Side-chain changes in a minibinder modelled against adenylyl-sulfate kinase

The target is adenylyl-sulfate kinase from Myxococcota, or possibly one domain of it.

Target sequence: MSRVVWITGRPASGKTTLARAIVAELTRLGERATLVDSDEVRAVITPEATYTPEERRLVYRTIAYMAHRLDVAGTRPVVAATANDESLRAEAMRITGGHTLVLADAPLATCEARDPKGLYRRAREGLSATLPGVGVPFERPDDADLVVDTANEPPELAARRVVEWLRHREKLHAG

Starting binder sequence: MTFDEMYLKILKKYGVPEEKVKGYYEFFETQIEIAKKEYPNDKEFIERFIYTMYKDLERVVKKIKKEQ

Folding the sequences together gives this model.
């Protein structure tokens, strides 16, 4: 069973904050864990990002493969990546061998108000038509294992819940 | 509605054997009890959190139903 945890959600939904809190909680409990953040991966493999459908597929396939290899190597990958449509998420699921999917859920208006990278503003100004979840739609998953309301739930409480979920599932499958 | 009543409603709605779901119910009940202990005076948050646990449990049961 894959030990990968994938945090999906709109841009500015709190994915990276939640992912960092999960890594911190796993580390506190003595488990090796590694953040795989899509912005950091893009900075390496697509530094002049175009966000075309082909580029998005390449980025998310690369992230899923990296996460799979980290898992096999003995560290739990915690992925923060939008992966805006179901086909991208389904392909990532196949590559990782069936990861835990967590939705970082915040209303669109909350994400737009946060807008830490100016992505929503640039889309309103017509500068970012292809950005995932901004210029192209974010297809909300109906099959997430957990949903975290990042507007209201403290990230440390949410991270503990996610980590306890992972351990609980281990117990159920071990029995 | 209590979380136990939410659980019974989910079991009735999806018709899944209780033995497949009970461990998950107990997990989410535990999360609610933790939240109540850490935020004992924030009734609005606790009410929203219970609803979140209800929806999480429902998604688990939906997945179990699909596997039948």

All structures and outcomes described here are computed predictions, and none has been tested by experiment.

The first candidate, K63→R in the binder's third helix, leaves predicted binding about where it was. The lysine forms a salt bridge with target D145, lies against target D143 and hydrogen-bonds to its backbone. Arginine keeps the salt bridge but gives up the D143 contacts, which suggests that positive charge matters more here than the exact shape of the side chain. The starting design remains the baseline, the design on which each candidate is built and against which it is judged.

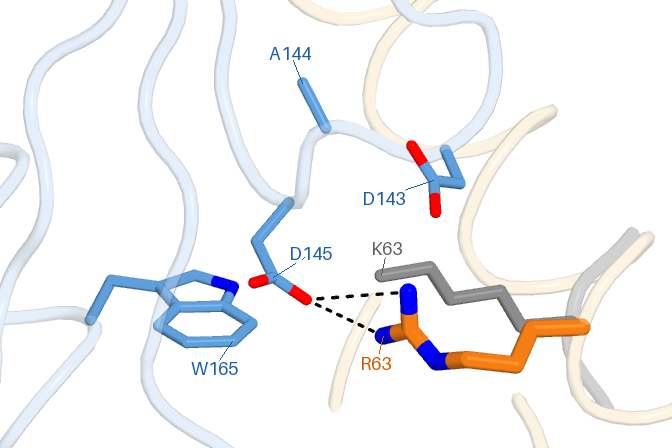
K63→R beside target D143, A144, D145 and W165, with the old side chain in gray, the new one in orange and the target's residues in blue. Throughout, dashed lines are the polar contacts of just the one model drawn; the text goes by what most predictions agree on, which may be fewer bonds.

For Y24→W/K63→Y, the prediction is that binding falls sharply. Tryptophan 24, in the second helix, covers the same target residues as the tyrosine did: W165, H168, R169 and L172. Tyrosine 63, however, abandons target D143 and D145 and only grazes R169, while binder F28 loses target L146 and binder V60 loses W165. The missing charge is a plausible cause, although the bulkier ring at 24 may also disturb the fit. Neither mutation is kept.

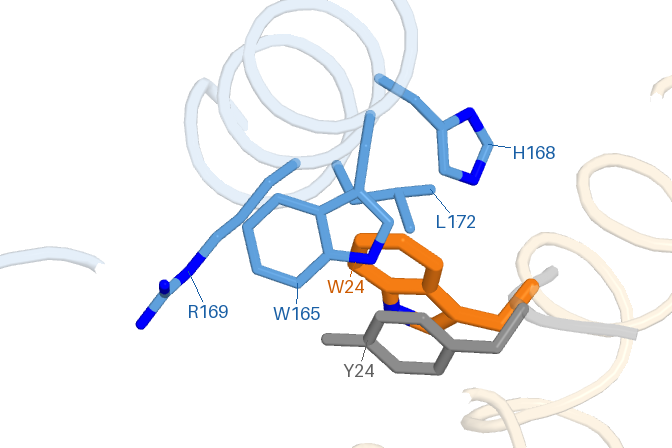
Y24→W among target W165, H168, R169 and L172.

Once F27→L/F28→R/R48→I/D56→E is made, the modelled interaction is severely undermined, and the binder can no longer be placed reliably. In the baseline, F27 and F28 of the second helix both rest on target W165, with F28 also reaching L146. From the third helix, R48 meets target N152 and D56 pairs with R161. An arginine in the nonpolar space beside L146 and W165 is likely to be costly, but the four effects cannot be separated, and all four mutations are discarded.

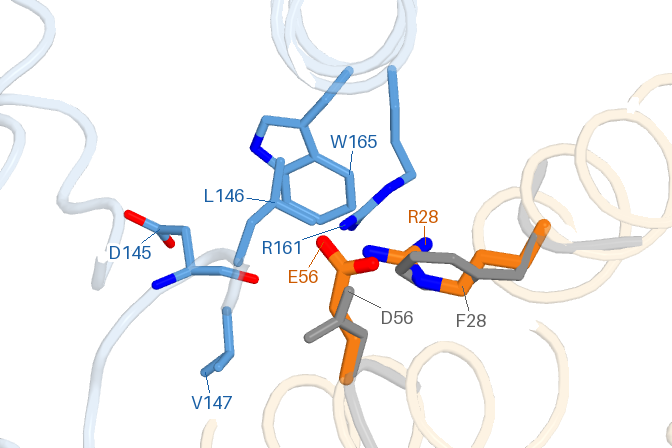
D56→E and F28→R laid onto the baseline pose, with target D145, L146, V147, R161 and W165.

With Y24→T/F27→I/E38→N/F45→L, affinity will probably decrease greatly, and again no dependable binding arrangement emerges. The candidate removes the two rings that lie along target W165 and H168, the acid that pairs with target R160, and the third-helix ring that covers target E153, P154 and L157. Smaller side chains presumably cannot supply the same broad surfaces, and asparagine cannot form a salt bridge. The baseline is unchanged.

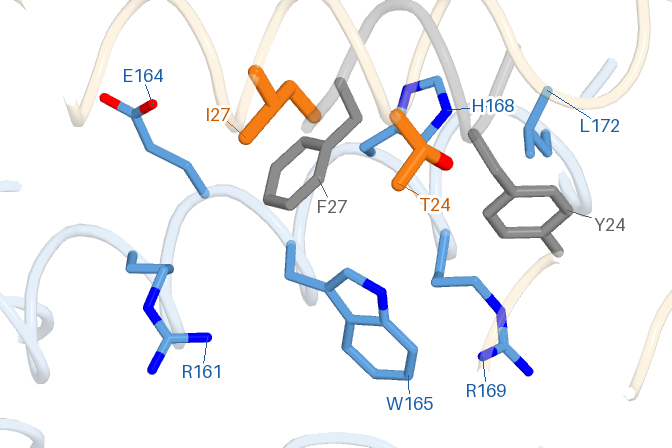
F27→I and Y24→T with target R161, E164, W165, H168, R169 and L172.

Q31→I merits attention because this single mutation greatly impairs predicted binding, leaving the binder's position uncertain. Glutamine 31, in the second helix, lies along target R161 and hydrogen-bonds to target E164. Isoleucine has no group to offer that carboxylate, and its branched shape may fit poorly between two long charged side chains. The site appears to need a suitable polar partner, and glutamine stays.

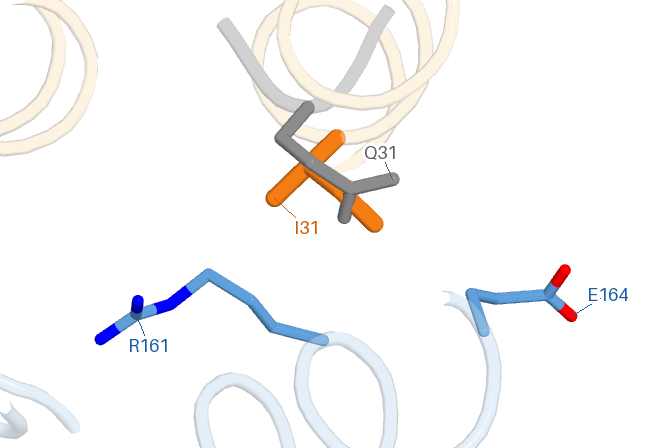
Q31→I next to target R161 and E164.

The forecast for Y24→Q/F27→K/D56→Y/K63→R is a steep drop in binding, with no trustworthy model of the complex. K63→R was tolerated alone, so suspicion falls on the other three mutations. Two replace the rings on target W165 with flexible polar chains. The third puts a large neutral ring in place of D56, which touches target L146, hydrogen-bonds to the backbone of V147 and forms a salt bridge with R161. The candidate is set aside.

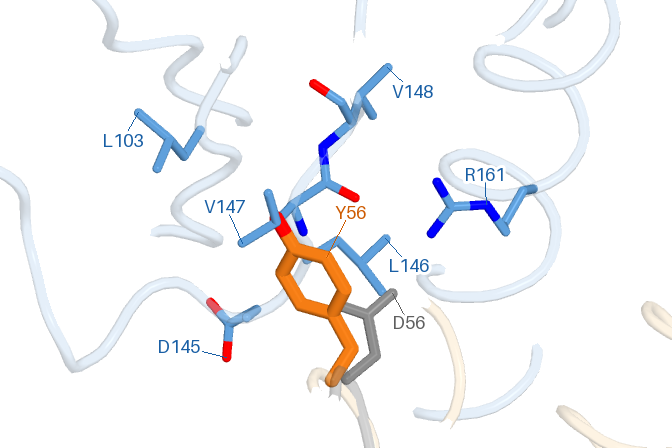
D56→Y laid onto the baseline pose, with target L103, D145, L146, V147, V148 and R161.

After F49→R in the third helix, the predicted interaction is weakened. The phenylalanine lies against target E153 and R161, whose side chains offer hydrocarbon stems as well as charged tips. Arginine gains a salt bridge with E153 but brings its positive charge close to R161. Elsewhere, binder Y39 picks up target L157 and binder Y24 loses H168. Repulsion and the loss of the ring's packing probably outweigh the new pairing, so F49 is retained.

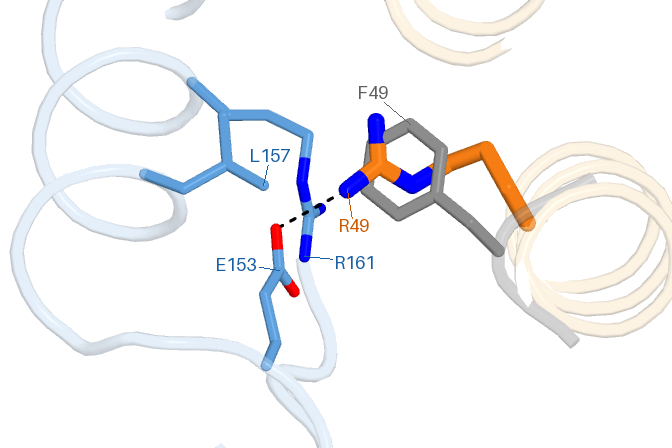
F49→R with target E153, L157 and R161.

If the mutation is instead F49→T, affinity is expected to decrease greatly. Threonine makes no lasting contact with the target, and a new salt bridge between binder R48 and target D149 does not compensate. That it fares worse than arginine suggests this position needs enough reach to meet E153 and R161, preferably with an uncharged surface. The baseline stands.

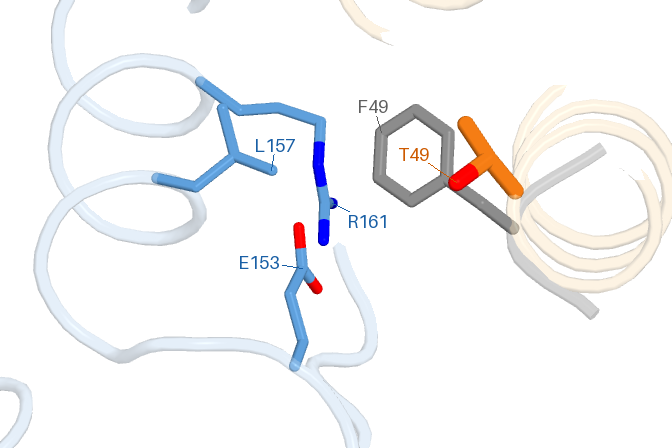
F49→T with target E153, L157 and R161.

K63→E is of interest because it severely impairs predicted binding, to the point that the binder has no well-defined placement. The mutation reverses the charge facing target D143 and D145, so attraction presumably becomes repulsion. Together with the tolerated arginine, this points to a need for a basic residue beside this acidic loop. The lysine is kept.

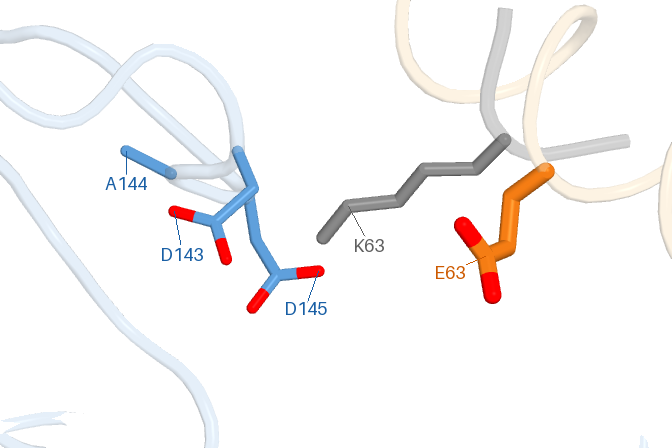
K63→E beside target D143, A144 and D145.

For F27→Y/F28→Y/D56→E/K63→G, computed binding is far down. Tyrosine 27 keeps its packing and adds a hydrogen bond to the backbone of target R161, and glutamate 56 preserves the aspartate's interactions. Tyrosine 28, though, holds target W165 without L146, and glycine 63 loses the acidic loop altogether. Binder R59 trades its packing on target V147 for a hydrogen bond to the D145 backbone, and binder Y24 slips off H168. The loss of charge at 63 fits the earlier results, though it is not isolated here. None of the four is carried forward.

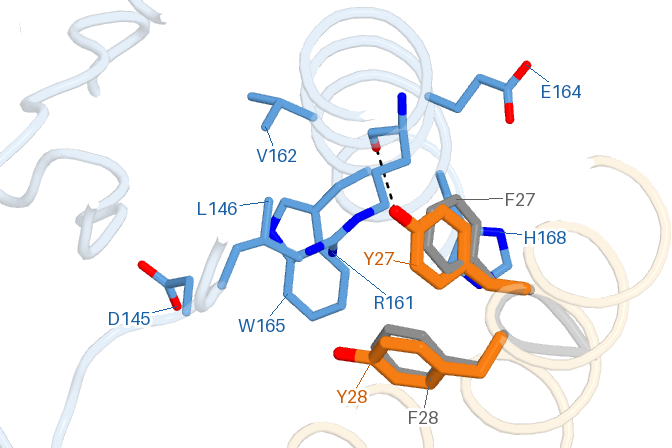
F27→Y and F28→Y with target D145, L146, R161, V162, E164, W165 and H168.

Once V60→A is made in the third helix, the modelled interaction is strengthened. The valine touches target W165, whereas alanine has no persistent target contact, so the contacts alone do not explain the gain. Alanine favors helices more than valine does, and its small size may ease crowding around the tryptophan. This candidate becomes the baseline.

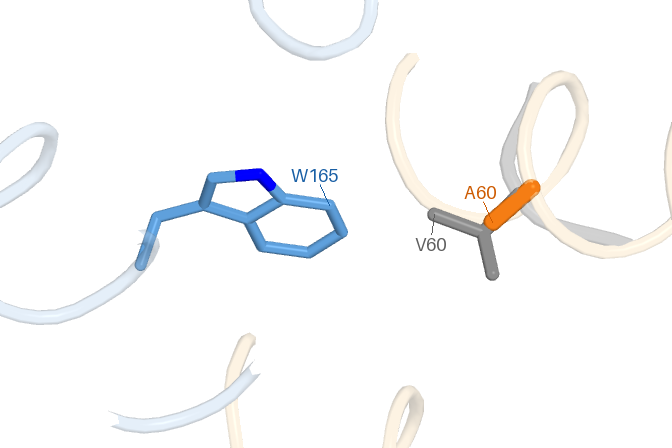
V60→A next to target W165.

With Y24→F/R48→K, affinity will probably increase. In the current baseline, Y24 lies on target W165 and L172, and phenylalanine keeps both while also reaching H168. Lysine 48 merely brushes target N152, to which the arginine was hydrogen-bonded, and binder R59 loses target V147. A better-seated ring without the hydroxyl is a reasonable explanation, but neither mutation is tested alone. Both enter the baseline.

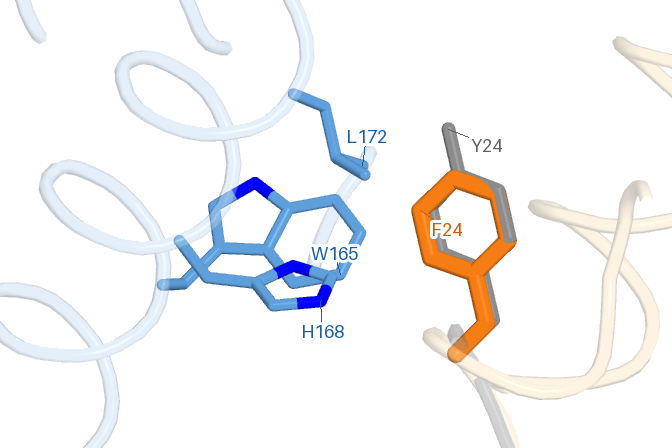
Y24→F with target W165, H168 and L172.

I34→L/E38→K, in the second helix, is notable for greatly impairing predicted binding and leaving the complex without a reliable geometry. Binder I34 makes only glancing contact with target L157 and E164, while E38 forms a salt bridge with target R160. A lysine there would face a like charge, which makes it the likelier culprit, although the leucine may contribute. Both mutations are dropped.

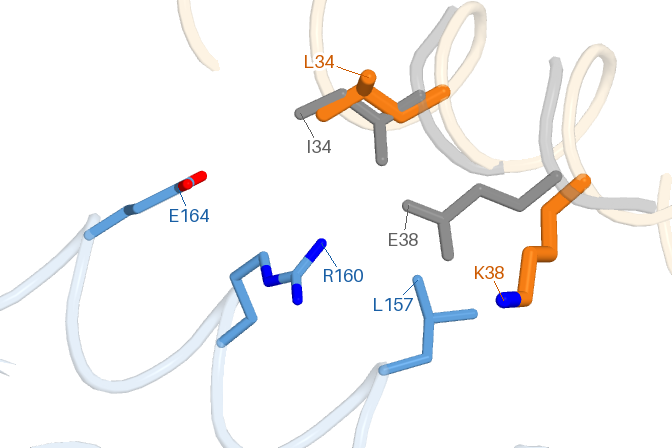
E38→K and I34→L with target L157, R160 and E164.

The prediction for Q31→E/F49→Y is that binding falls a long way. Tyrosine 49 keeps the phenylalanine's contacts, reaches target L157 and hydrogen-bonds to R161, and binder R59 regains target V147. Glutamate 31 still lies on R161 but loses the hydrogen bond to target E164, placing one acid near another. Like isoleucine, it lacks glutamine's hydrogen-bond donor, which may account for both results, though the tyrosine cannot be cleared. The baseline is unchanged.

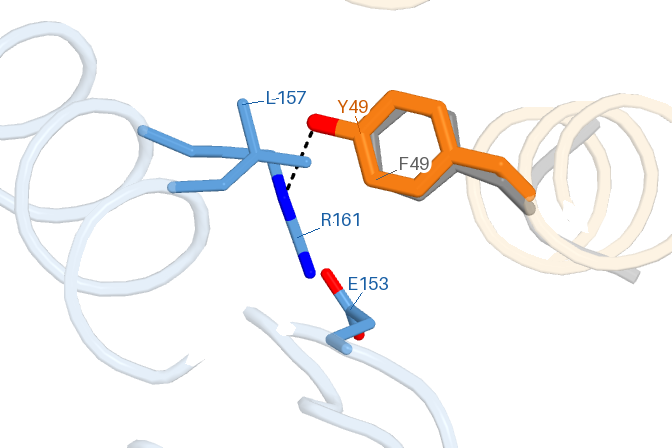
F49→Y with target E153, L157 and R161.

After M53→E in the third helix, the computed interaction is undermined. Glutamate lies against target R161 as methionine did and adds a salt bridge to it, while binder T52 gains target V147. The contacts therefore do not account for the decline. R161 already pairs with binder D56, and a second acid may cost more in lost hydration and mutual repulsion than it returns. Methionine stays.

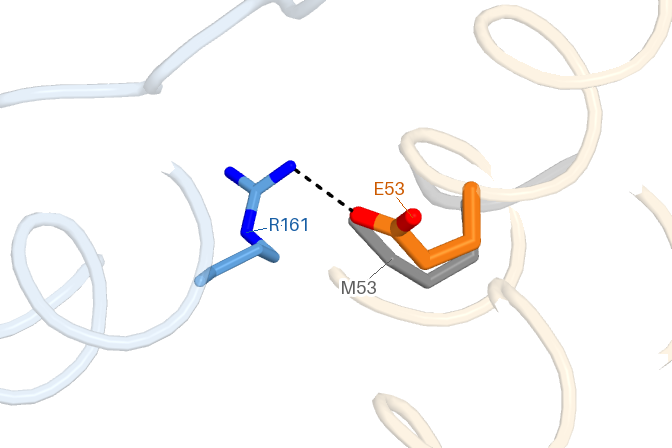
M53→E next to target R161.

In the case of F24→R/M53→I/A60→I/K63→L, affinity is expected to decrease greatly, and the binder finds no convincing position. The mutations replace the ring on target W165, H168 and L172 with a charge, shorten the side chain against target R161, restore bulk at 60 and remove the partner of target D145. Any of these could contribute, and none is adopted.

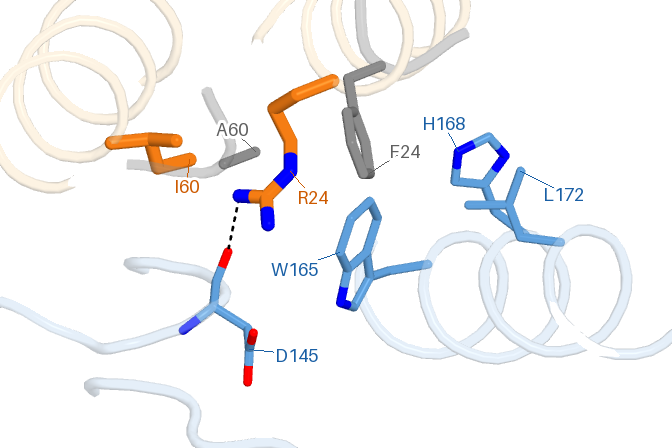
F24→R and A60→I with target D145, W165, H168 and L172.

Y7→F/V16→I/G23→S/D42→N deserves a look because it improves predicted binding. Position 7 in the first helix and positions 16 and 42 in loops have no sustained target contact before or after. In the second helix, G23 makes a backbone hydrogen bond to target H168, whereas serine only skims H168 and L172. Binder Y39 now reaches target L157, and binder T52 reaches V147. The gain may be indirect, arising from small adjustments in the binder's fold, and cannot be assigned to one mutation. All four join the baseline.

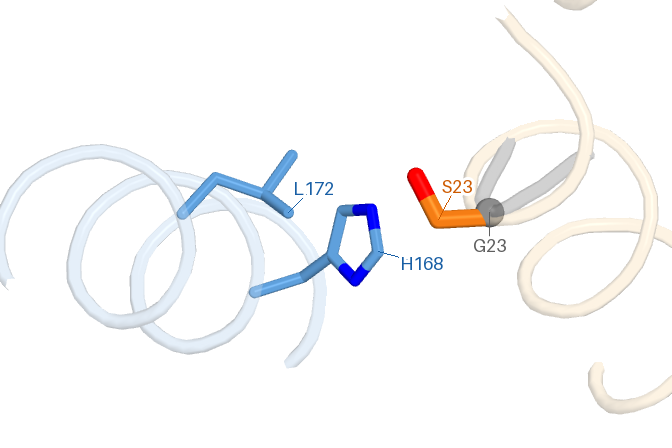
G23→S beside target H168 and L172.

For K48→Y, modelled binding is sharply down. The lysine has only a faint contact with target N152, while tyrosine lies against target D149 and hydrogen-bonds to it. These added contacts do not explain the loss. One possibility is that a flexible positive side chain, whether lysine or arginine, suits this polar edge better than a rigid ring. The mutation is not kept.

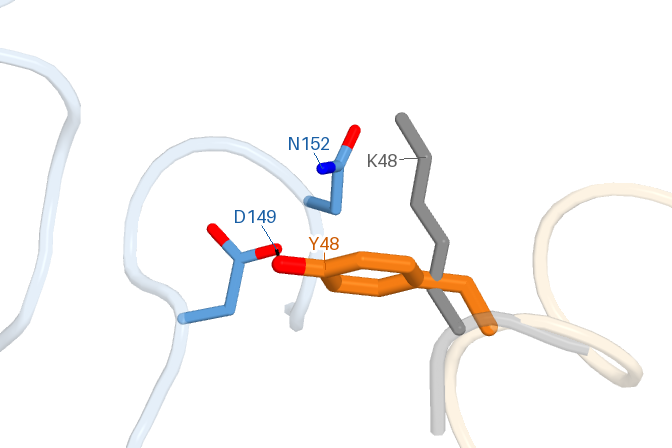
K48→Y with target D149 and N152.

The best design overall carries Y7→F/V16→I/G23→S/Y24→F/D42→N/R48→K/V60→A. It is predicted to bind far better than the starting design, and its interface is modelled with confidence.

Final binder sequence: MTFDEMFLKILKKYGIPEEKVKSFYEFFETQIEIAKKEYPNNKEFIEKFIYTMYKDLERAVKKIKKEQ

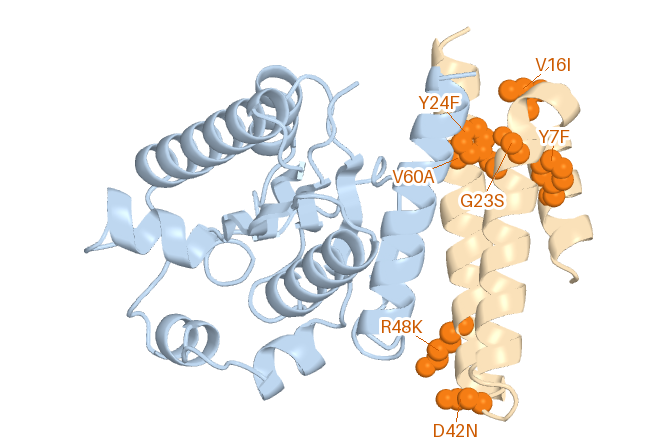
The final complex, with the target in pale blue, the binder in pale orange and the side chains that differ from the start as orange spheres.

The predictions favor a binder that covers the target helix around W165 and H168 with aromatic rings, here F24, F27 and F28, the last also reaching target L146. Binder Y39, F45 and F49 cover a second patch spanning target E153, P154 and L157. Target R161 is best met by uncharged packing from F49 and M53, one acid at 56, and a glutamine at 31 that also hydrogen-bonds to target E164. At the edges, the models favor an acid at 38 for target R160 and lysine or arginine at 63 for target D145, with binder R59 holding the backbone of the same loop. A small residue is preferred at 60 and a flexible basic one at 48, although the evidence for several of these preferences comes from grouped mutations.

The predictions disfavor like charges across the interface, loss of the hydrogen-bond donor at 31, and small or charged replacements for the rings. They also caution against adding contacts for their own sake, since new salt bridges at 49 and 53 and a new hydrogen bond at 48 all accompany weaker computed binding.